# Swaps in a nanobody against a putative myelin P2 protein

The target is the putative myelin P2 protein of *Stichopus japonicus*.

Target sequence: MAVNQYVGSWTHEKSEGLDEFLKAMGVGSIKRKMATTVNPSFRVELDGNKIVIHQKLLMKAKRTVFEFDVERTDQNPLDGKDVQVTETMDGEHWNTKCSNGVTMARSIVDGKLIVKQTFEGVTFQRTFVKAK

Starting nanobody, numbered sequentially along the chain: QVQLQESGGGLVQAGGSLRLSCAASGNMRNSGMLGWYRQAPGKEREFVAGIALKQKIQYADSVKGRFTISRDNAKNTVYLQMNSLKPEDTAVYYCAVSWMNKYPAWKMNVYWGQGTQVTVSS

Structure prediction before any mutation:
């Protein structure tokens, strides 16, 4: 299954274009400066037909459970507002569509997880390496 | 409720030093990042220095080598040592803390202190 390559613990390596992305999202300069100094980590697990993501940010943990192609309600961490989210697997690419206009594309390149997020034509990228 | 109290501001001649303190109280003992910002009259509030529990210290380019941020976790206090002060460092200095809400609210928050005036005379 294509999702198996994403299973495991992932630690942040680098971010590119985050400030520009947050600016396009309308985030003020002060919150952008704080957001660029923190880096998420996460772990992906399978539970039957469900995907479980354990995410850490600013010492707080979040657990998300979803099925591919099934819309869920989640929150935008920048303003705390609800957003409708659908995850899909298109070949080897794990894509995310959000009701607020954000899209995300995940892929594995040379053993690293590349996460691209796009809003109104502005894309930023994070690179993660697999933890032991 | 979270409260931040800055102290240590004042009037100093160019070339002088000041040490700012920011004491956090309330539920912010596990905050993810503490930082200093400043705002001069008619300008936007700008980042000065920040320190995270498990991340490196960051400085604005304009203060590197002159300012030092440190944290006393036991006192839940952040310090900003400001050396070689210049008139352009004149501003209200604000302490800020950021954290995530506990799930399911999952929101990044920022709280600001009231600010402390730093005035550097030429």
């Amino acid at each position: 299954m294509a999702v198996n390559q994403y299973v495991g613990s992932w630690t942040h390596e680098k971010s590119e274009g985050l400030d520009e992305f947050l600016k396009a999202m309308g985030v003020g300069s002060i919150k952008r400066k704080m957001a660029t100094t923190v880096n998420p980590s996460f772990r992906v697990e399978l539970d039957g037909n469900k995907i479980v993501i354990h995410q850490k940010l600013l010492m707080k943990a979040k657990r998300t459970v979803f099925e591919f192609d099934v819309e869920r309600t989640d929150q935008n961490p920048l303003d705390g507002k609800d957003v409708q989210v659908t995850e899909t697997m298109d070949g080897e690419h794990w894509n995310t569509k959000c009701s607020n206009g954000v899209t995300m594309a995940r892929s594995i390149v040379d053993g690293k997880l590349i996460v691209k997020q796009t809003f109104e034509g502005v894309t930023f990228q994070r690179t993660f390496v697999k933890a032991k | 409720q979270v409260q931040l109290q800055e102290s240590g501001g004042g009037l100093v001649q160019a070339g002088g030093s000041l040490r700012l303190s920011c004491a956090a109280s309330g539920n912010m003992r596990n905050s993810g990042m503490l930082g200093w910002y400043r705002q001069a009259p008619g300008k936007e509030r700008e980042f000065v220095a920040g320190i995270a529990l498990k991340q490196k210290i960051q400085y604005a380019d304009s203060v590197k080598g002159r300012f030092t941020i440190s944290r006393d976790n036991a006192k839940n206090t952040v310090y900003l040592q400001m050396n070689s002060l210049k008139p352009e460092d004149t501003a209200v200095y604000y302490c800020a803390v950021s954290w995530m809400n506990k799930y399911p609210a999952w929101k990044m928050n920022v709280y600001w202190g009231q600010g402390t005036q730093v005035t550097v005379s030429s």

All structures and binding effects here are predicted by computation, and none is measured.

## G32A and P104R

The binder's G32, in CDR1, grazes target L58, and its P104, in CDR3, grazes target Q75. Predicted binding worsens with the two swaps, so the starting design remains the incumbent. The mutant has no reliable pose to inspect. Glycine and proline both have unusual backbone preferences, so either swap might disturb a loop.

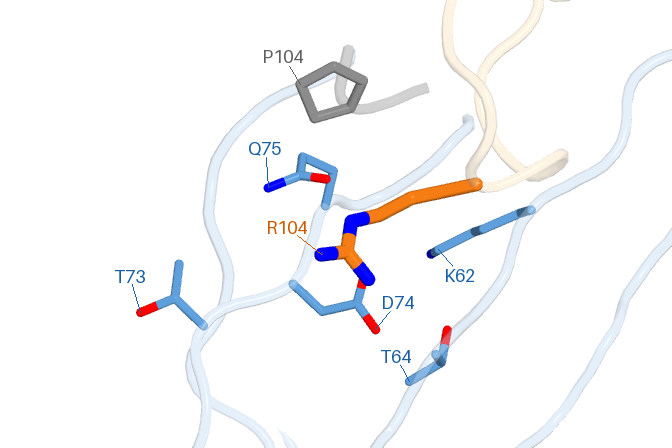
P104R laid onto the earlier design's pose, with the old side chain gray, the new one orange, and target K62, T64, T73, D74 and Q75 blue. Throughout, dashed lines are the polar contacts of just the one model drawn; the discussion ignores those that don't recur across predictions.

## P104G and V110P

Both swaps are in CDR3, where P104 brushes target Q75 and V110 rests on target M34. This mutant is a weaker predicted binder than the incumbent and is dropped. Its placement on the target is uncertain. Glycine may loosen the loop, while proline removes a backbone NH and may distort the loop's return to the framework.

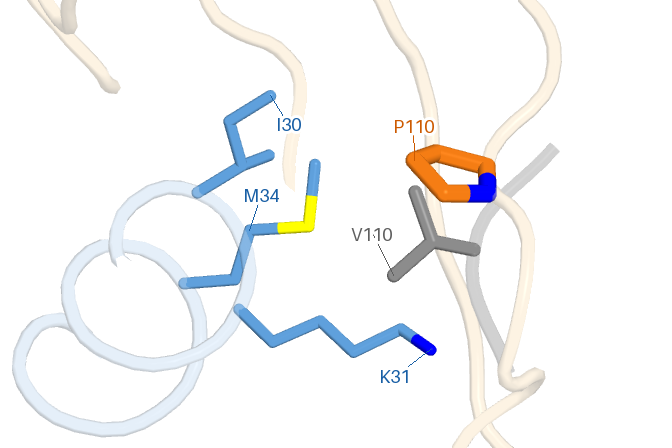
V110P beside target I30, K31 and M34.

## L53V

L53, in CDR2, lies against target M59. With L53V in place, modelled binding is about the same as the incumbent's, and leucine stays. Valine still reaches M59, which suggests that either aliphatic side chain can serve this contact.

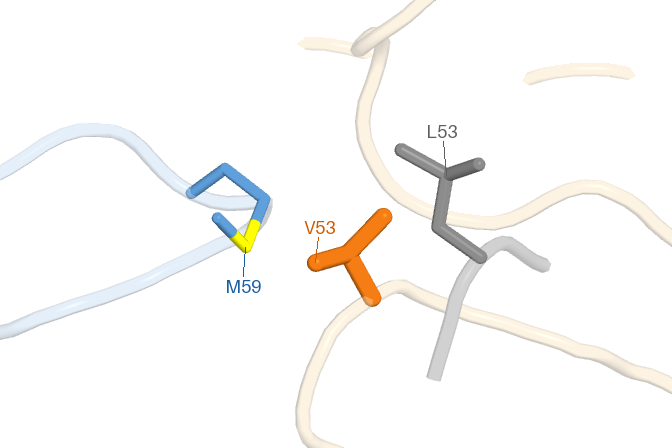
L53V next to target M59.

## V97D

V97, at the base of CDR3, has only a glancing contact with target M34. Computed binding worsens with aspartate, and the swap is discarded. No dependable pose emerges. This position usually faces the nanobody's core, so the cost may come from burying a charge.

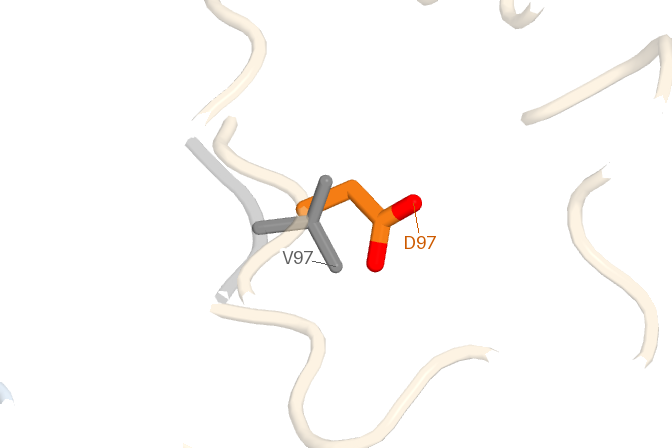
V97D, with no target residue close enough to draw.

## Q55G and M100S

The binder's Q55, in CDR2, skims target T37, V38 and N39, while M100 in CDR3 sits against target L57, L58 and K60. The double mutant is predicted to be a weaker binder, and the incumbent stands. It cannot be placed with confidence. Losing methionine's cover over two leucines is a plausible cause, though the glycine could contribute.

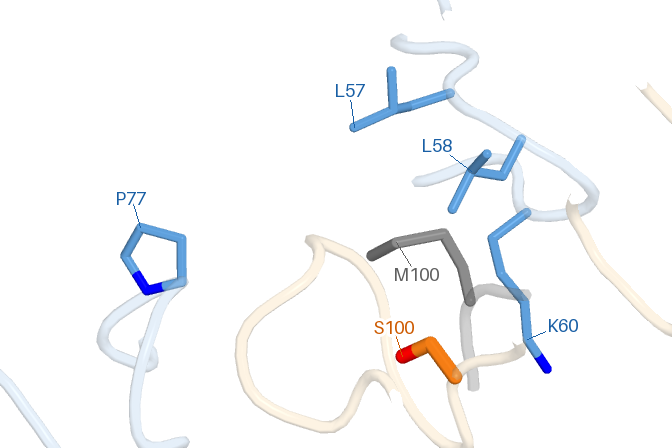
M100S with target L57, L58, K60 and P77.

## M33Y and S98V

M33 in CDR1 touches target T37, and S98 in CDR3 touches target M34 on the same helix. With both swaps in place, predicted binding is far stronger, and this mutant becomes the incumbent.

Y33 spreads across target I30, K33, M34 and T37, and V98 meets both I30 and M34. Framework Y37 gains packing and a hydrogen bond with target S29, plus a hydrogen bond to the I30 backbone. Binder Y103, M108 and W112 lose contact with target K62, A35 and I30, respectively. The pair probably covers the helix's hydrophobic face more completely, though this mutant cannot divide the credit.

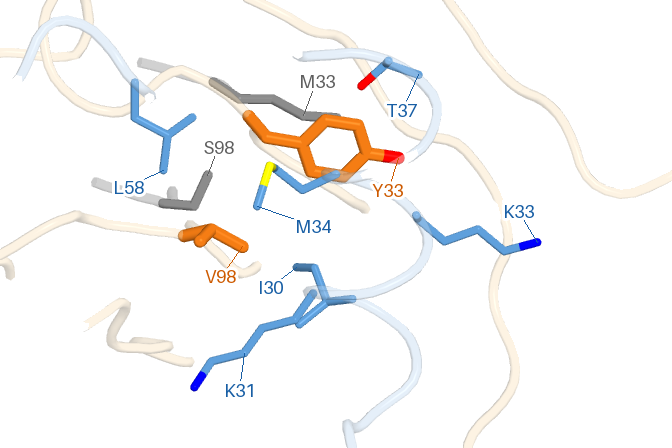
M33Y and S98V with target I30, K31, K33, M34, T37 and L58.

## A96V

A96, at the start of CDR3, only just reaches target I30. Modelled binding improves with valine, and the swap is carried forward. V96 now packs against I30, and binder M108 gains packing with target P77. The two added methyl groups seem to fill a small gap beside the isoleucine.

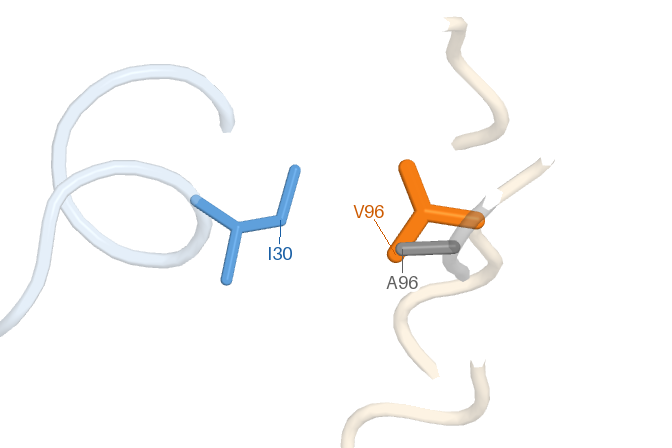
A96V beside target I30.

## Y111D

Y111, at the end of CDR3, makes no persistent contact with the target. The Y111D mutant is a stronger predicted binder and takes over as incumbent.

Aspartate makes no persistent contact either. Elsewhere, binder Y103 and W106 gain packing against target K62 and L57, respectively, while binder Q58 loses packing with target T37 and binder K102 loses a hydrogen bond to the backbone of target A61. These shifts do not clearly explain the gain. A negative charge might suit this lysine-rich site at a distance.

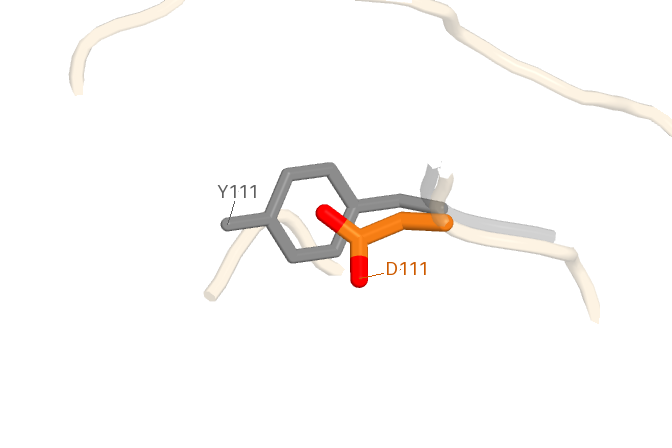
Y111D, with no target residue near enough to show.

## V96W

The incumbent's V96 sits against target I30. With tryptophan there, computed binding is weaker, so valine is kept. W96 still touches I30 and binder Y33 picks up target V38, but binder V98 loses I30. The indole probably crowds its neighbour away from the helix.

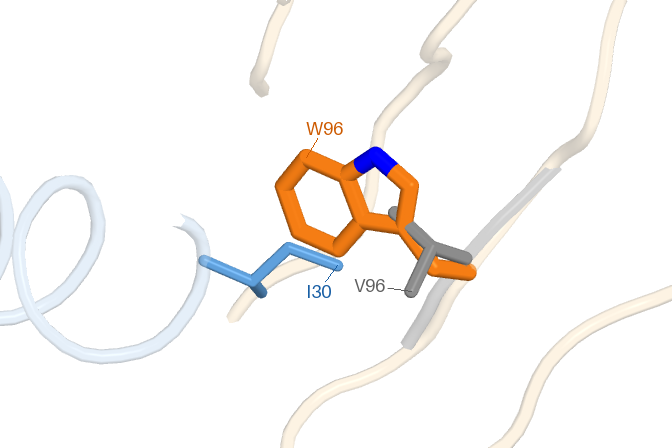
V96W next to target I30.

## Y33E and Y103L

Y33 in CDR1 covers target I30, K33, M34 and T37, and Y103 in CDR3 leans on target K62. Predicted binding worsens sharply, and neither swap is kept.

L103 retains the K62 contact. E33 touches target M34, T37 and L58 and hydrogen-bonds to T37, but gives up I30 and K33. Binder V96 and V98 also come off I30, and Q58 loses its hydrogen bond to T37. That pattern points to the missing ring at position 33, although Y103L may share the blame.

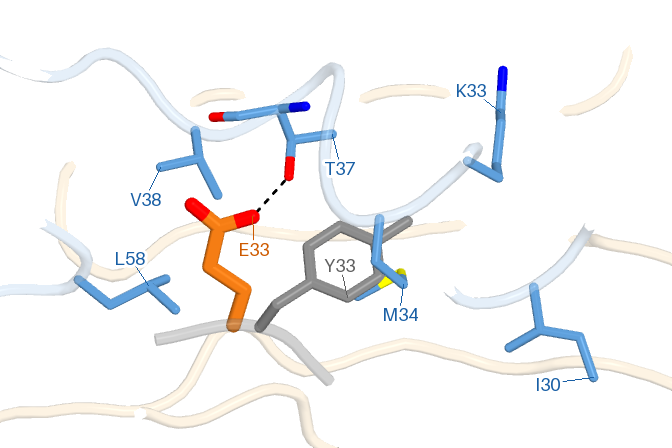
Y33E with target I30, K33, M34, T37, V38 and L58.

## W106V

W106, in CDR3, lies across target L57, K60, A61, K62 and P77. The valine mutant is expected to be a weaker binder than the incumbent and is set aside. V106 merely brushes target N76, P77 and G80. Binder A52 gains contact with target T37, but Q58 loses its hydrogen bond there, and binder Y103 leaves K62. Valine appears too small to span the surface that the indole covers.

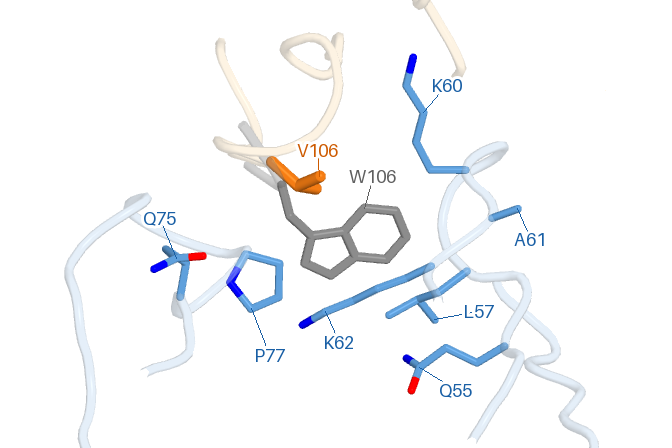
W106V among target Q55, L57, K60, A61, K62, Q75 and P77.

## V98A

V98, in CDR3, contacts both I30 and M34 on the target helix. With alanine in its place, predicted binding is far weaker, and valine stays. A98 keeps M34 but no longer reaches I30, with no contact changes elsewhere. This single swap shows that V98 matters in its own right, probably by filling the space between those two hydrophobic side chains.

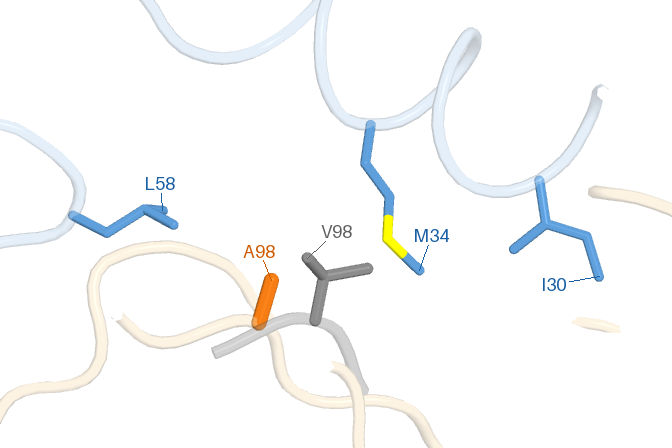
V98A with target I30, M34 and L58.

## N30W and N101Q

The binder's N30, in CDR1, lightly touches target M59, and N101 in CDR3 skims target K60. Modelled binding holds about level, and the incumbent is unchanged. W30 settles against M59, Q101 finds no lasting partner, and binder Y103 loses target K62. The new packing may be worth little, or the losses may offset it.

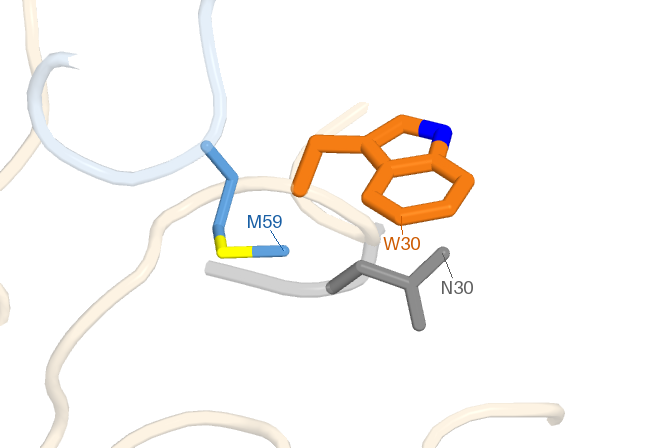
N30W beside target M59.

## M108I and V110E

In CDR3, M108 packs against target K31, M34, P77 and L78, and its backbone hydrogen-bonds to K31 and to the P77 backbone. V110 lies against target I30 and K31 in the incumbent. The double mutant is a stronger predicted binder, and both swaps are carried forward.

I108 keeps both hydrogen bonds and trades target L78 for L58, while E110 touches the same residues as valine did. The branched isoleucine may steady the loop, and glutamate may complement the charge of K31, though no salt bridge appears. Their contributions cannot be separated.

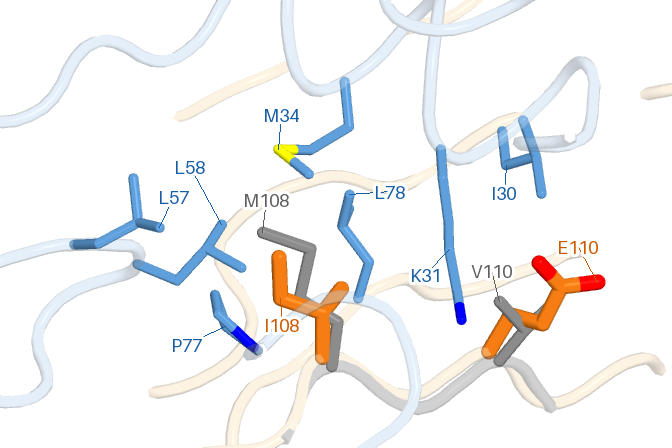
M108I and V110E with target I30, K31, M34, L57, L58, P77 and L78.

## K102W

K102, in CDR3, makes only marginal contact with target K60. With K102W in place, computed binding is weaker than the incumbent's, so lysine remains. W102 finds no stable contact. Binder A105 gains target G80, but Y103 loses target K62, and W106 loses target Q55 and L57. The bulky ring may shift the loop and partly unseat the aromatics already there.

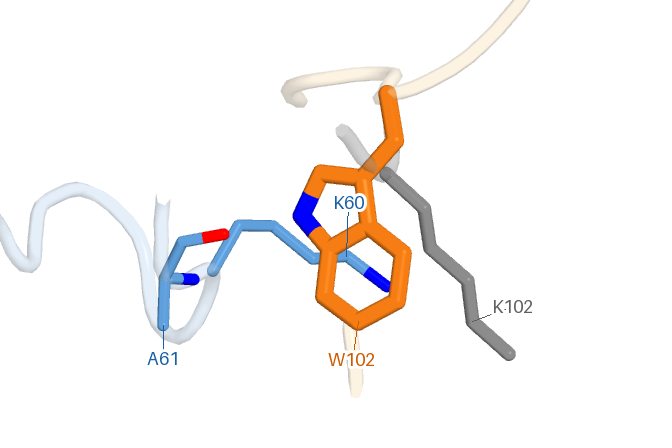
K102W near target K60 and A61.

## V96L

Leucine adds one carbon to the binder's V96, which rests on target I30. Predicted binding worsens, and the swap is rejected. L96 keeps I30, but binder Y33 loses target I30 and K33 while gaining V38, and binder Y37 loses its hydrogen bond to target S29. Binder A105 gains target G80. Even this modest extension seems to displace the helix from the two tyrosines.

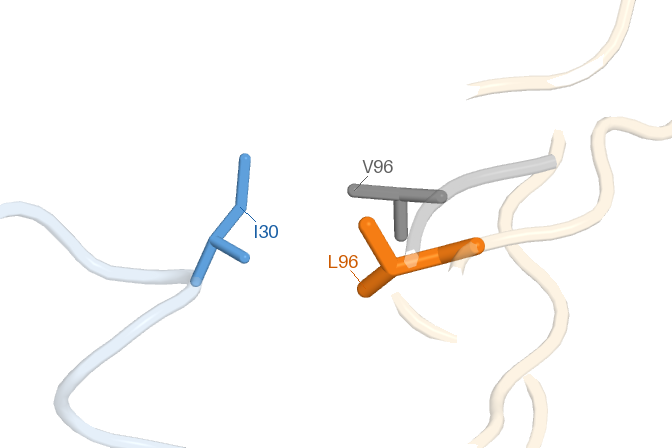
V96L beside target I30.

## V96W alongside I108 and E110

Tryptophan again replaces V96 against target I30, now in an incumbent carrying I108 and E110. This mutant is a far weaker predicted binder, and valine is retained. W96 reaches target I30 and M34, and binder Q58 gains packing with target T37. As with leucine, however, binder Y33 loses I30 and K33, and Y37 loses its hydrogen bond to S29. Extra bulk here apparently costs the neighbours more than it brings.

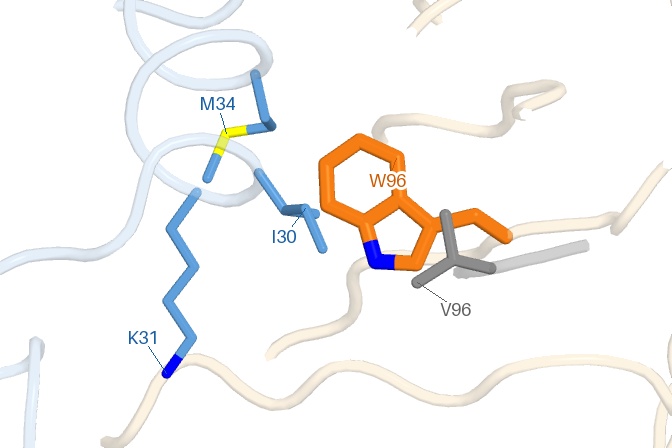
V96W with target I30, K31 and M34.

## The resulting design and what the target favors

The best design carries M33Y, A96V, S98V, M108I, V110E and Y111D. It is predicted to bind far better than the starting nanobody, and its interface is modelled with confidence.

Final sequence: QVQLQESGGGLVQAGGSLRLSCAASGNMRNSGYLGWYRQAPGKEREFVAGIALKQKIQYADSVKGRFTISRDNAKNTVYLQMNSLKPEDTAVYYCVVVWMNKYPAWKINEDWGQGTQVTVSS

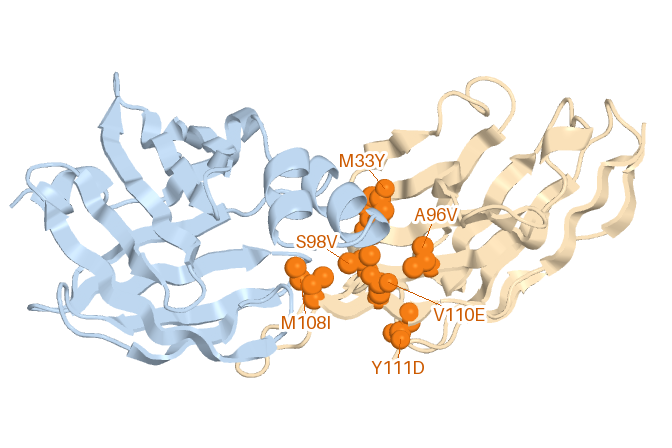
The whole final complex, with the target pale blue, the binder pale orange and the side chains that differ from the start as orange spheres.

The predictions favor a close hydrophobic fit around target I30 and M34. On the binder, that means tyrosine at 33 lying along the helix and valines at 96 and 98, with framework Y37 hydrogen-bonding to target S29. Size matters: alanine appears too small at both valine positions, and leucine and tryptophan too large at 96.

Along target L57 to K62, the predictions favor large side chains in CDR3, most clearly W106 and probably M100. Binder I108 links the helix to target L58 and P77 through aliphatic packing and backbone hydrogen bonds. Acidic residues suit the end of CDR3, with direct support for D111 and only paired support for E110.

The swaps to avoid are aspartate at 97, tryptophan at 102 and, judging from double mutants, glutamate at 33, proline at 110 and replacement of P104. Added bulk is favored where it fills a gap and leaves the neighbouring side chains seated on the helix.